# Engineering an antibody Fv against Cmr5

The target is the CRISPR type III-B/RAMP module-associated protein Cmr5: MDDSTKIDMEEALRAIASMIERSEKAQEKFAQGTSQYTLQRNRIKALYVASSLIINELAENDVTDKFTKEDLEKALAPIASLISKSEKAQKKLDQGTWQHTMLRDNLKALYIASPLLTKASSEINARKEQTE

The starting Fv, numbered sequentially along each chain, is: VH: QVQLQQSDAELVKPGASVKISCKASGYFFKFLLMHWAKQKPEQGLEWIGYINPLDDSTKYNEKFKGKATLTADKSSSTAYMQLNSLTSEDSAVYFCKRFMPGHWGQGTTLTVSS VL: DIQMTQSPASLSVSVGETVTITCRASENIRKSLAWYQQKQGKSPQLLVYAGRPGEDGVPSRFSGSGSGTQYSLKINSLQSEDFGSYYCQHISYSSSTFGGGTRLEIK

A model of the two together, with the target as the first chain:
């Protein structure tokens, strides 16, 4: 892995950490069993999966078989939703504000995570089809 | 709510071993690294190592290789650190900490005394 | 490995003063740095991460700044509850390095 890619992934981990912490805090405001609680829990889990994929890419570990098919597949939609919502929110912000900078960093991290998630989902499906 | 609950303080004799636990709740334990740190009285923090609960891989600060062994039990969402061949230099407070910067266990005080 | 040099090691100040604590990294750490407050007998509490507040409830008088190899924590209008120890930490996927700490004492 070249140094530029390594730096980008390390920065992505930092942005994902911040997204997880904000989302965990926001979840405290919702009652269990509500749709808002469930939406937030699914988003948080997807960010955890994304963080794990980036960490193991940096460590050059193939951990695809350590995920369940469900872990990977259920993370796809929340990540896509976060990208879409973040792109829309960023367009409404003035450049140079901390909120614009935060969303730029978040989007860069999600753009790094999304293809890793898609690749891992495809690989676990291919491996299961080989053994069936 | 994210919580890391560590096992109680230990008083042990030189030469013994101890196993400190760190029970995680409120998050998805298997996907994040669990780190451990040591703090001696009136001194700074030292990084010991981490365990990746996803694949049980570990990495250690060279200073702690052979001293510390990190394990995890995904079914109970619990990380463990075993410290071997204890001496008075191992007397410290030990913390678990998930990869994210804001979530620490409450600490486990280890006293090694004759 | 990355080394973190924190200064000052201790500081005696009065309530109402402004305090600055610094950390210097041995190489560019790209803002991957956290600041903690630690009260005696307690675990570290996150104040700032990557130049942003780490948790709700951290007073606005705490702020972090810096880039590259040089980072600072600033405490405006010091309060009596702010005394204790302060640490910086470089956070990496493969390791973690702490500064040596700063003991903040009230004069």

All structures and binding effects here are computed and would need confirming by experiment.

## The second loops of the heavy and light chains

The first mutant is heavy Asn52→Gly, in CDR-H2, where the asparagine hydrogen-bonds to target Asn56. This swap is likely a major setback for binding. Glycine makes no steady contact, and heavy Leu33 and Leu54 lose packing on target Ile55 and Val63, suggesting that the asparagine also positions its neighbors. The starting design remains the template, the best design so far.

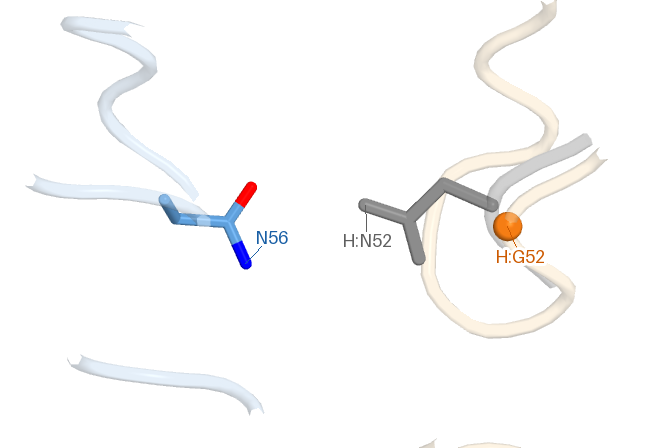
Heavy Asn52→Gly beside target Asn56, with the old side chain gray, the new one orange and target residues blue. Here and below, any dashes link polar atoms that lie close in one sampled model; only those that persist from model to model count as bonds in the text.

Light Asp56→Arg, in CDR-L2, replaces an aspartate resting against target Lys25. Predicted binding after the swap is stronger, and this mutant becomes the template. The arginine only grazes Lys25, so the contacts do not explain the gain.

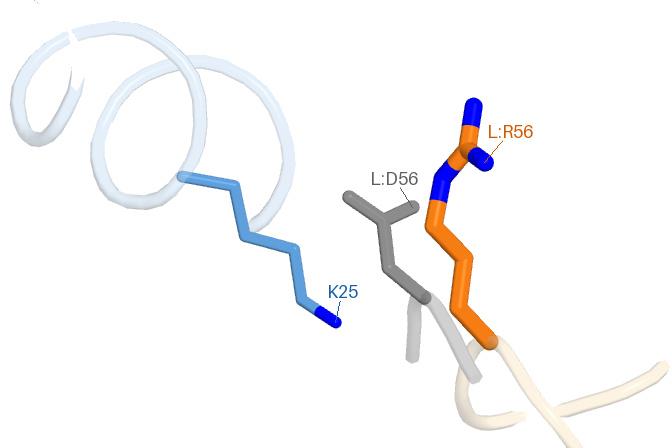
Light Asp56→Arg beside target Lys25.

## The helical face around target Tyr48 and Glu21

Next comes heavy Phe31→Tyr/heavy Met100→Gly/light Arg56→Asp. In CDR-H1, Phe31 lies against target Tyr48, Val49, Ser52, Phe67 and Asp71. Heavy Met100, in CDR-H3, touches target Ala17, and light Arg56 grazes Lys25. According to the structural model, these swaps increase binding, giving a new template. Heavy Tyr31 keeps the ring's packing and adds a hydrogen bond to Asp71, while heavy Lys30 trades its salt bridge with Asp71 for a hydrogen bond to target Thr68. Heavy Gly100 and the restored light Asp56 touch little. The added hydroxyl plausibly helps, but its share is not isolated.

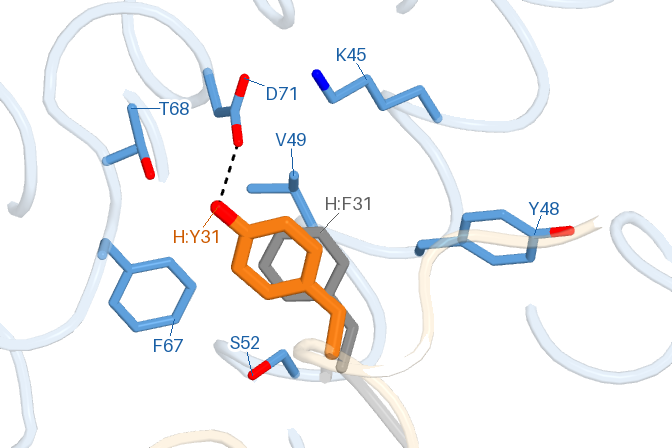
Heavy Phe31→Tyr among target Tyr48, Val49, Ser52, Phe67 and Asp71.

Light Glu55→Asp shortens a CDR-L2 side chain with no steady target contact. Predicted affinity is essentially unchanged, and the template stays. The aspartate forms a salt bridge with target Lys25, but it also nears the like charge of target Glu21, and light Pro53 leaves target Trp98. These effects may cancel.

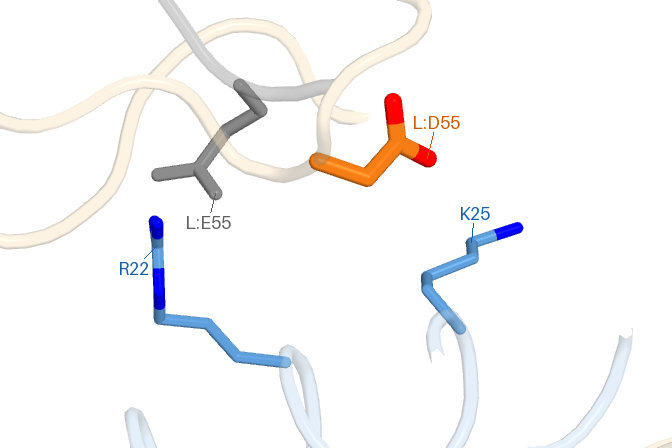
Light Glu55→Asp near target Arg22 and Lys25.

Heavy Arg98→Tyr replaces the CDR-H3 residue that forms a salt bridge with target Glu24. The mutant is predicted to fall far short of the template and is dropped. Tyrosine finds no steady partner, and heavy Tyr27 and Tyr31 come away from target Tyr48. A rigid, neutral ring probably fits badly where a flexible, positive side chain sat.

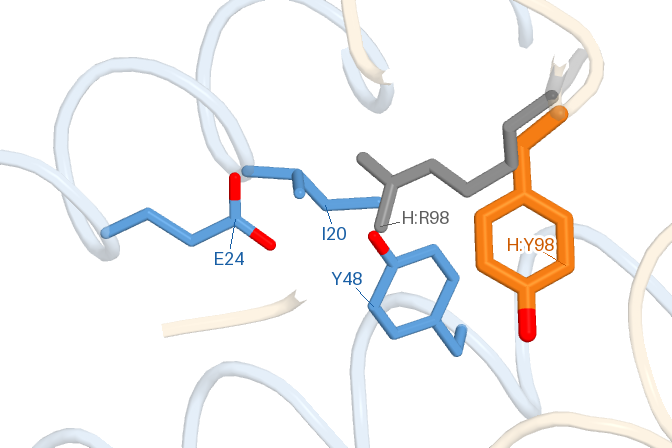
Heavy Arg98→Tyr near target Ile20, Glu24 and Tyr48.

Heavy Tyr31→His/light Tyr49→Asn/light Tyr93→Leu alters three tyrosines. Heavy Tyr31 occupies the patch between target Tyr48 and Asp71. Light Tyr49, in the framework, covers target Arg14, Ala17 and Ser18, and light Tyr93, in CDR-L3, touches target Glu10 and Leu58. The computed verdict on binding is strongly unfavorable, so the template stands. No reliable bound arrangement emerges. Shrinking several broad rings may remove too much packing, though no one swap can be blamed.

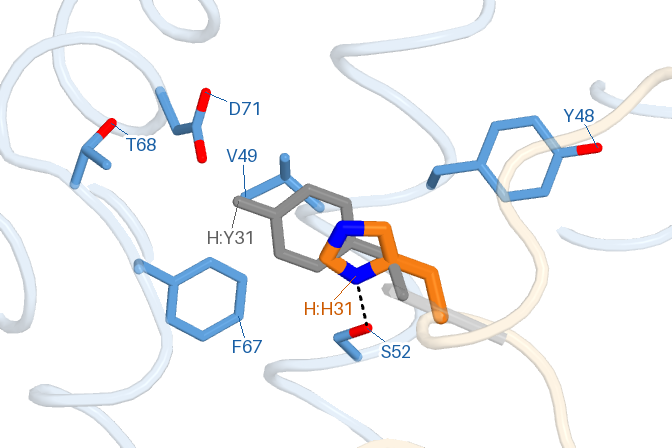
Heavy Tyr31→His among target Tyr48, Val49, Ser52, Phe67 and Asp71.

Heavy Pro101→Arg changes a CDR-H3 proline nestled against target Ala17 and Glu21. It is likely a setback for binding and is not kept. Arginine touches Glu21 and hydrogen-bonds to target Ser18, but heavy His103 loses its bond to target Glu24, and light Arg30 its salt bridge with target Glu10. The compact proline may hold a loop shape that serves these other contacts.

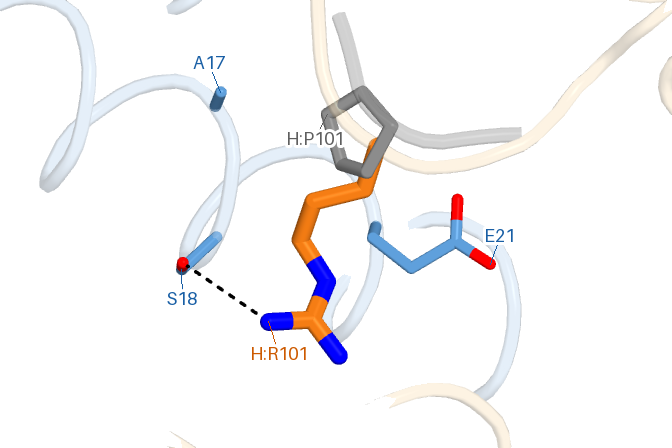
Heavy Pro101→Arg beside target Ala17, Ser18 and Glu21.

In heavy Gly26→Tyr/Leu32→Val/Arg98→Lys, the first two sites belong to CDR-H1. Gly26 brushes target Tyr48, Leu32 packs against it, and Arg98 pairs with target Glu24. Predicted binding is about the same, leaving the template in place. Heavy Tyr26 makes no steady contact, Val32 keeps the packing, and Lys98 hydrogen-bonds to Tyr48 instead of pairing with Glu24. In this combination the salt bridge seems dispensable, perhaps because lysine retains flexibility and positive charge.

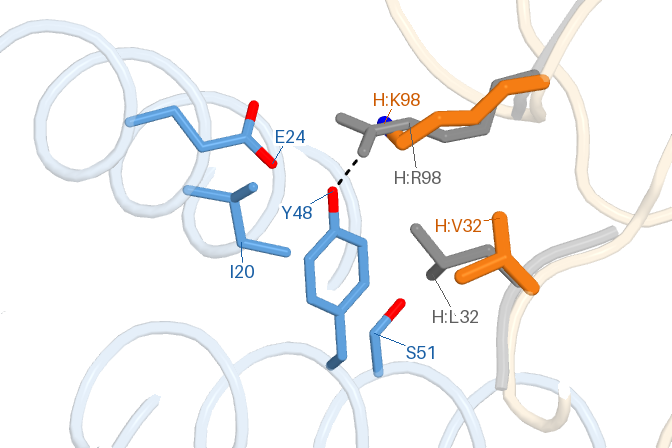
Heavy Arg98→Lys and Leu32→Val near target Ile20, Glu24, Tyr48 and Ser51.

## The surfaces around target Arg14 and Phe67

Heavy Tyr31→Leu/light Arg30→Leu/light Tyr49→Thr spans both surfaces. Heavy Tyr31 packs around target Phe67 and bonds to Asp71, and light Tyr49 covers target Arg14. Light Arg30, in CDR-L1, touches target Ile7 and Glu11 and pairs with Glu10. In the model, these swaps sharply decrease binding, and they are discarded. Heavy Leu31 reaches only target Tyr48 and Phe67, light Leu30 keeps packing but loses the salt bridge, and light Thr49 loses steady contact. Any of these losses could contribute.

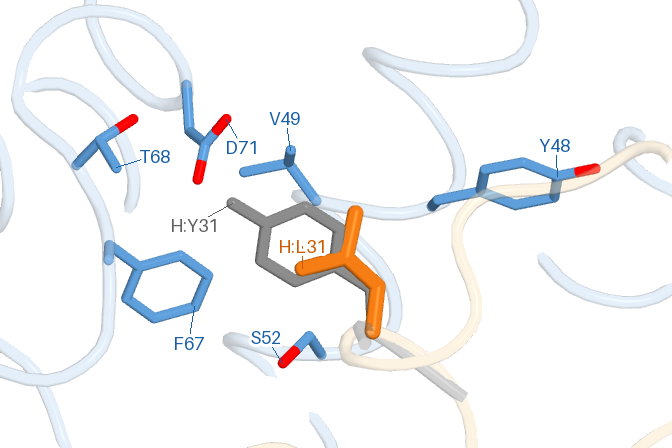
Heavy Tyr31→Leu among target Tyr48, Val49, Ser52, Phe67 and Asp71.

In light Lys31→Asp/Glu55→Asp/Ser92→Tyr, the CDR-L1 lysine lies against target Arg14, while Glu55 and the CDR-L3 serine have no steady partners. Predicted affinity improves, and all three swaps enter the template. Light Asp31 still touches Arg14, Asp55 meets target Lys25, and Tyr92 packs against and hydrogen-bonds to target Glu10. Heavy Arg98 and light Arg30 gain salt bridges with target Glu21 and Glu11, respectively. Removing a positive charge beside Arg14 may ease repulsion, but that swap is not tested alone.

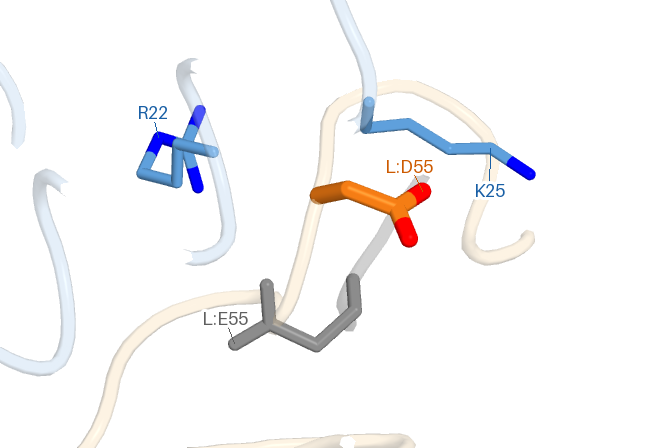
Light Glu55→Asp near target Arg22 and Lys25.

Heavy Lys30→Pro/Tyr31→Lys/Leu54→Val changes residues facing a target loop. Lys30 hydrogen-bonds to Thr68 and the Lys66 backbone, Tyr31 lies between Tyr48 and Asp71, and Leu54, in CDR-H2, packs against Val63, Lys66 and Phe67. The mutant is expected to bind far less well than the template, which stays. Heavy Pro30 makes no steady contact, Lys31 keeps only target Tyr48, and Val54 only target Lys66. Together they probably release most of the grip on this loop.

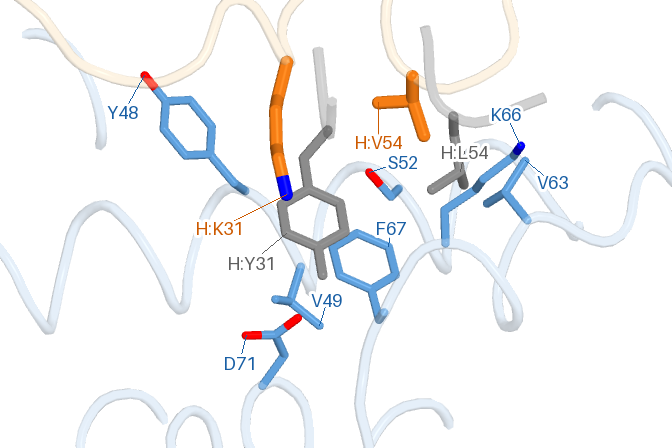
Heavy Tyr31→Lys and Leu54→Val near target Tyr48, Val63, Lys66, Phe67 and Asp71.

## The hydrophobic patches at target Ile55, Val63 and Trp98

Heavy Leu33→Tyr/Phe99→Asp/Gly102→Lys involves CDR-H1 and CDR-H3. Leu33 touches target Ile55, Phe99 touches target Leu13 and Ile55, and Gly102 skims target Glu21. The predicted effect on binding is highly unfavorable, and the mutant is dropped. The model cannot place it on the target with confidence. Burying aspartate against nonpolar residues would be costly, although crowding by the other two swaps could also matter.

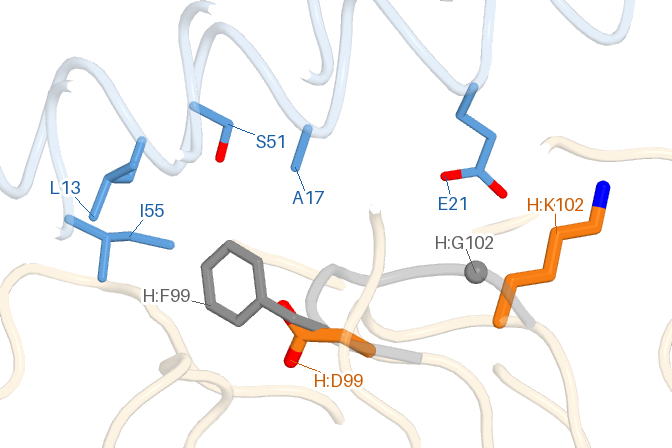
Heavy Phe99→Asp and Gly102→Lys near target Leu13, Ala17, Glu21 and Ile55.

Heavy Leu54→Phe enlarges the side chain lying against target Val63, Lys66 and Phe67. This is likely a large setback for binding, so leucine stays. The ring touches the same residues, but heavy Lys30 and Tyr31 lose their hydrogen bonds to the target loop at Lys66 and Thr68. The extra bulk may push that loop out of their reach.

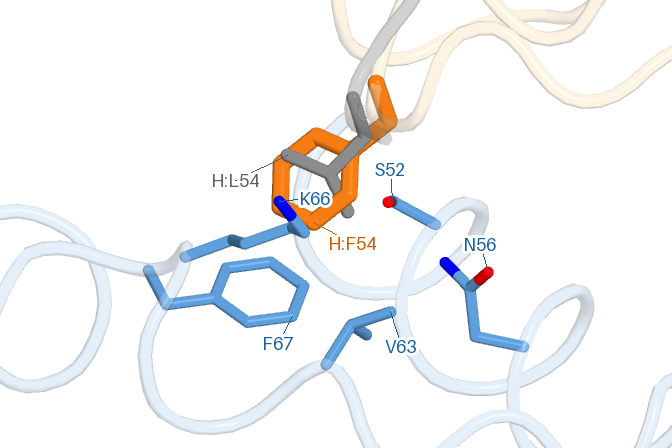
Heavy Leu54→Phe beside target Val63, Lys66 and Phe67.

Light Arg52→Ser shortens a CDR-L2 residue that stretches across target Trp98, Thr101 and Met102 to a salt bridge with Asp105. Modelled binding is much weaker, and the swap is rejected. Serine reaches only Trp98. Arginine probably suits the site because its long stem packs on the helix while its charged tip meets the acid.

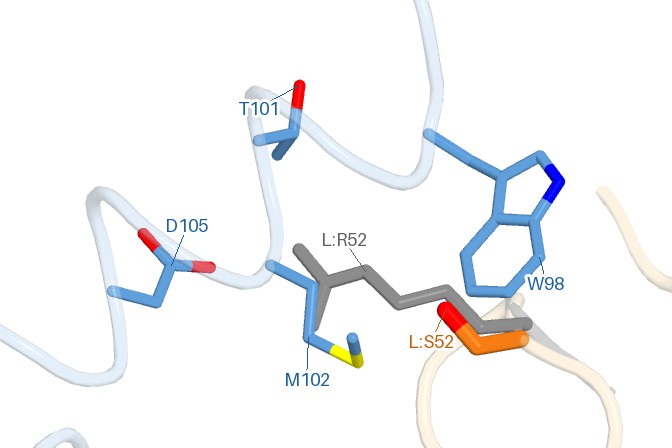
Light Arg52→Ser beside target Trp98, Thr101, Met102 and Asp105.

## The light chain along target Glu10 and Arg14

Light Tyr92→Thr removes the ring that packs against and hydrogen-bonds to target Glu10. The model finds binding largely unaffected, and the template is retained. Threonine makes no steady contact, so the tyrosine's contacts appear to add little. This suggests that the earlier light-chain gain does not depend on Tyr92.

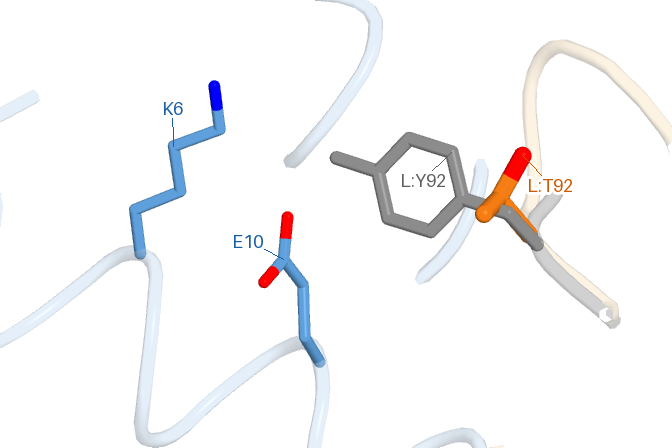
Light Tyr92→Thr near target Lys6 and Glu10.

Light Tyr49→Ile replaces the framework ring covering target Arg14 and Ser18. Predicted affinity is greatly reduced, so tyrosine is kept. Isoleucine merely grazes Ser18, and light Arg52 ends up near the like charge of Arg14. A flat ring probably covers the target arginine as smaller side chains cannot, consistent with the earlier mutants containing Asn49 and Thr49.

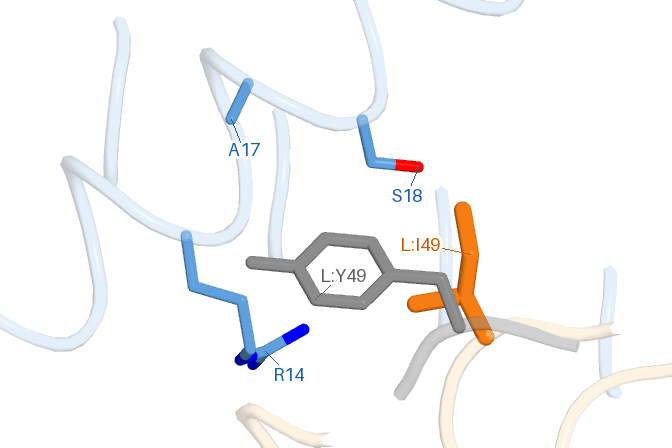
Light Tyr49→Ile beside target Arg14, Ala17 and Ser18.

Light Ser32→Asp changes a CDR-L1 residue in faint contact with target Arg14. In predicted binding it roughly matches the template and is not adopted. Aspartate packs against Arg14 without forming a salt bridge, and light Arg30 loses its pairing with target Glu11, perhaps offsetting any benefit.

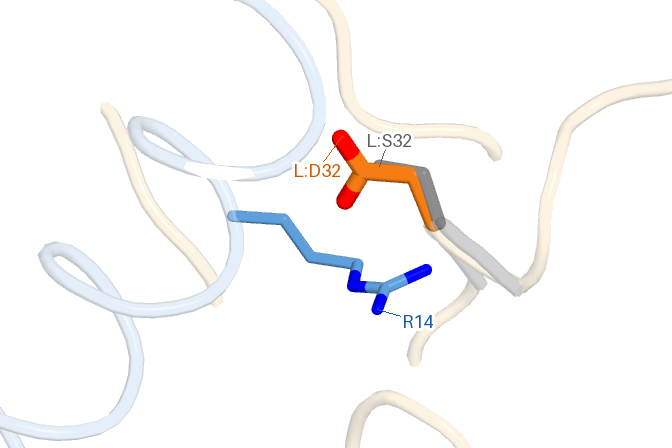
Light Ser32→Asp beside target Arg14.

## The whole interface

The best design carries heavy Phe31→Tyr/Met100→Gly and light Lys31→Asp/Glu55→Asp/Ser92→Tyr. It has a confidently modelled interface and is predicted to bind far better than the starting Fv.

Its sequence is: VH: QVQLQQSDAELVKPGASVKISCKASGYFFKYLLMHWAKQKPEQGLEWIGYINPLDDSTKYNEKFKGKATLTADKSSSTAYMQLNSLTSEDSAVYFCKRFGPGHWGQGTTLTVSS VL: DIQMTQSPASLSVSVGETVTITCRASENIRDSLAWYQQKQGKSPQLLVYAGRPGDDGVPSRFSGSGSGTQYSLKINSLQSEDFGSYYCQHIYYSSSTFGGGTRLEIK

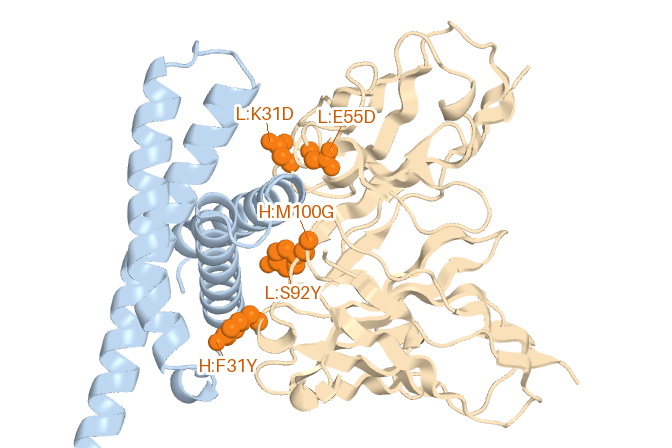
The final complex, with the target pale blue, the binder pale orange and side chains that differ from the start as orange spheres.

The predictions favor a binder that combines fitted packing with well-placed polar groups. Single swaps give the clearest evidence. On the heavy chain they support Asn52 bonding to target Asn56, a medium-sized Leu54 against Val63 and Phe67, and a compact Pro101 over Ala17. Heavy position 98 appears to need a flexible, positive side chain near target Glu24 and Tyr48. On the light chain, they support an aromatic Tyr49 over target Arg14 and a long, positive Arg52 reaching Asp105.

Combined swaps suggest, less firmly, tyrosine at heavy 31 between target Tyr48 and Asp71, nonpolar heavy Leu33 and Phe99 against Ile55, and light Arg30 and Asp31 matching the charges of target Glu10 and Arg14. Light positions 32, 55 and 92 tolerate the alternatives tried.

The predictions argue against shrinking the broad contact residues, putting rings at heavy 54 or 98, and adding a new contact at the expense of neighboring hydrogen bonds and salt bridges.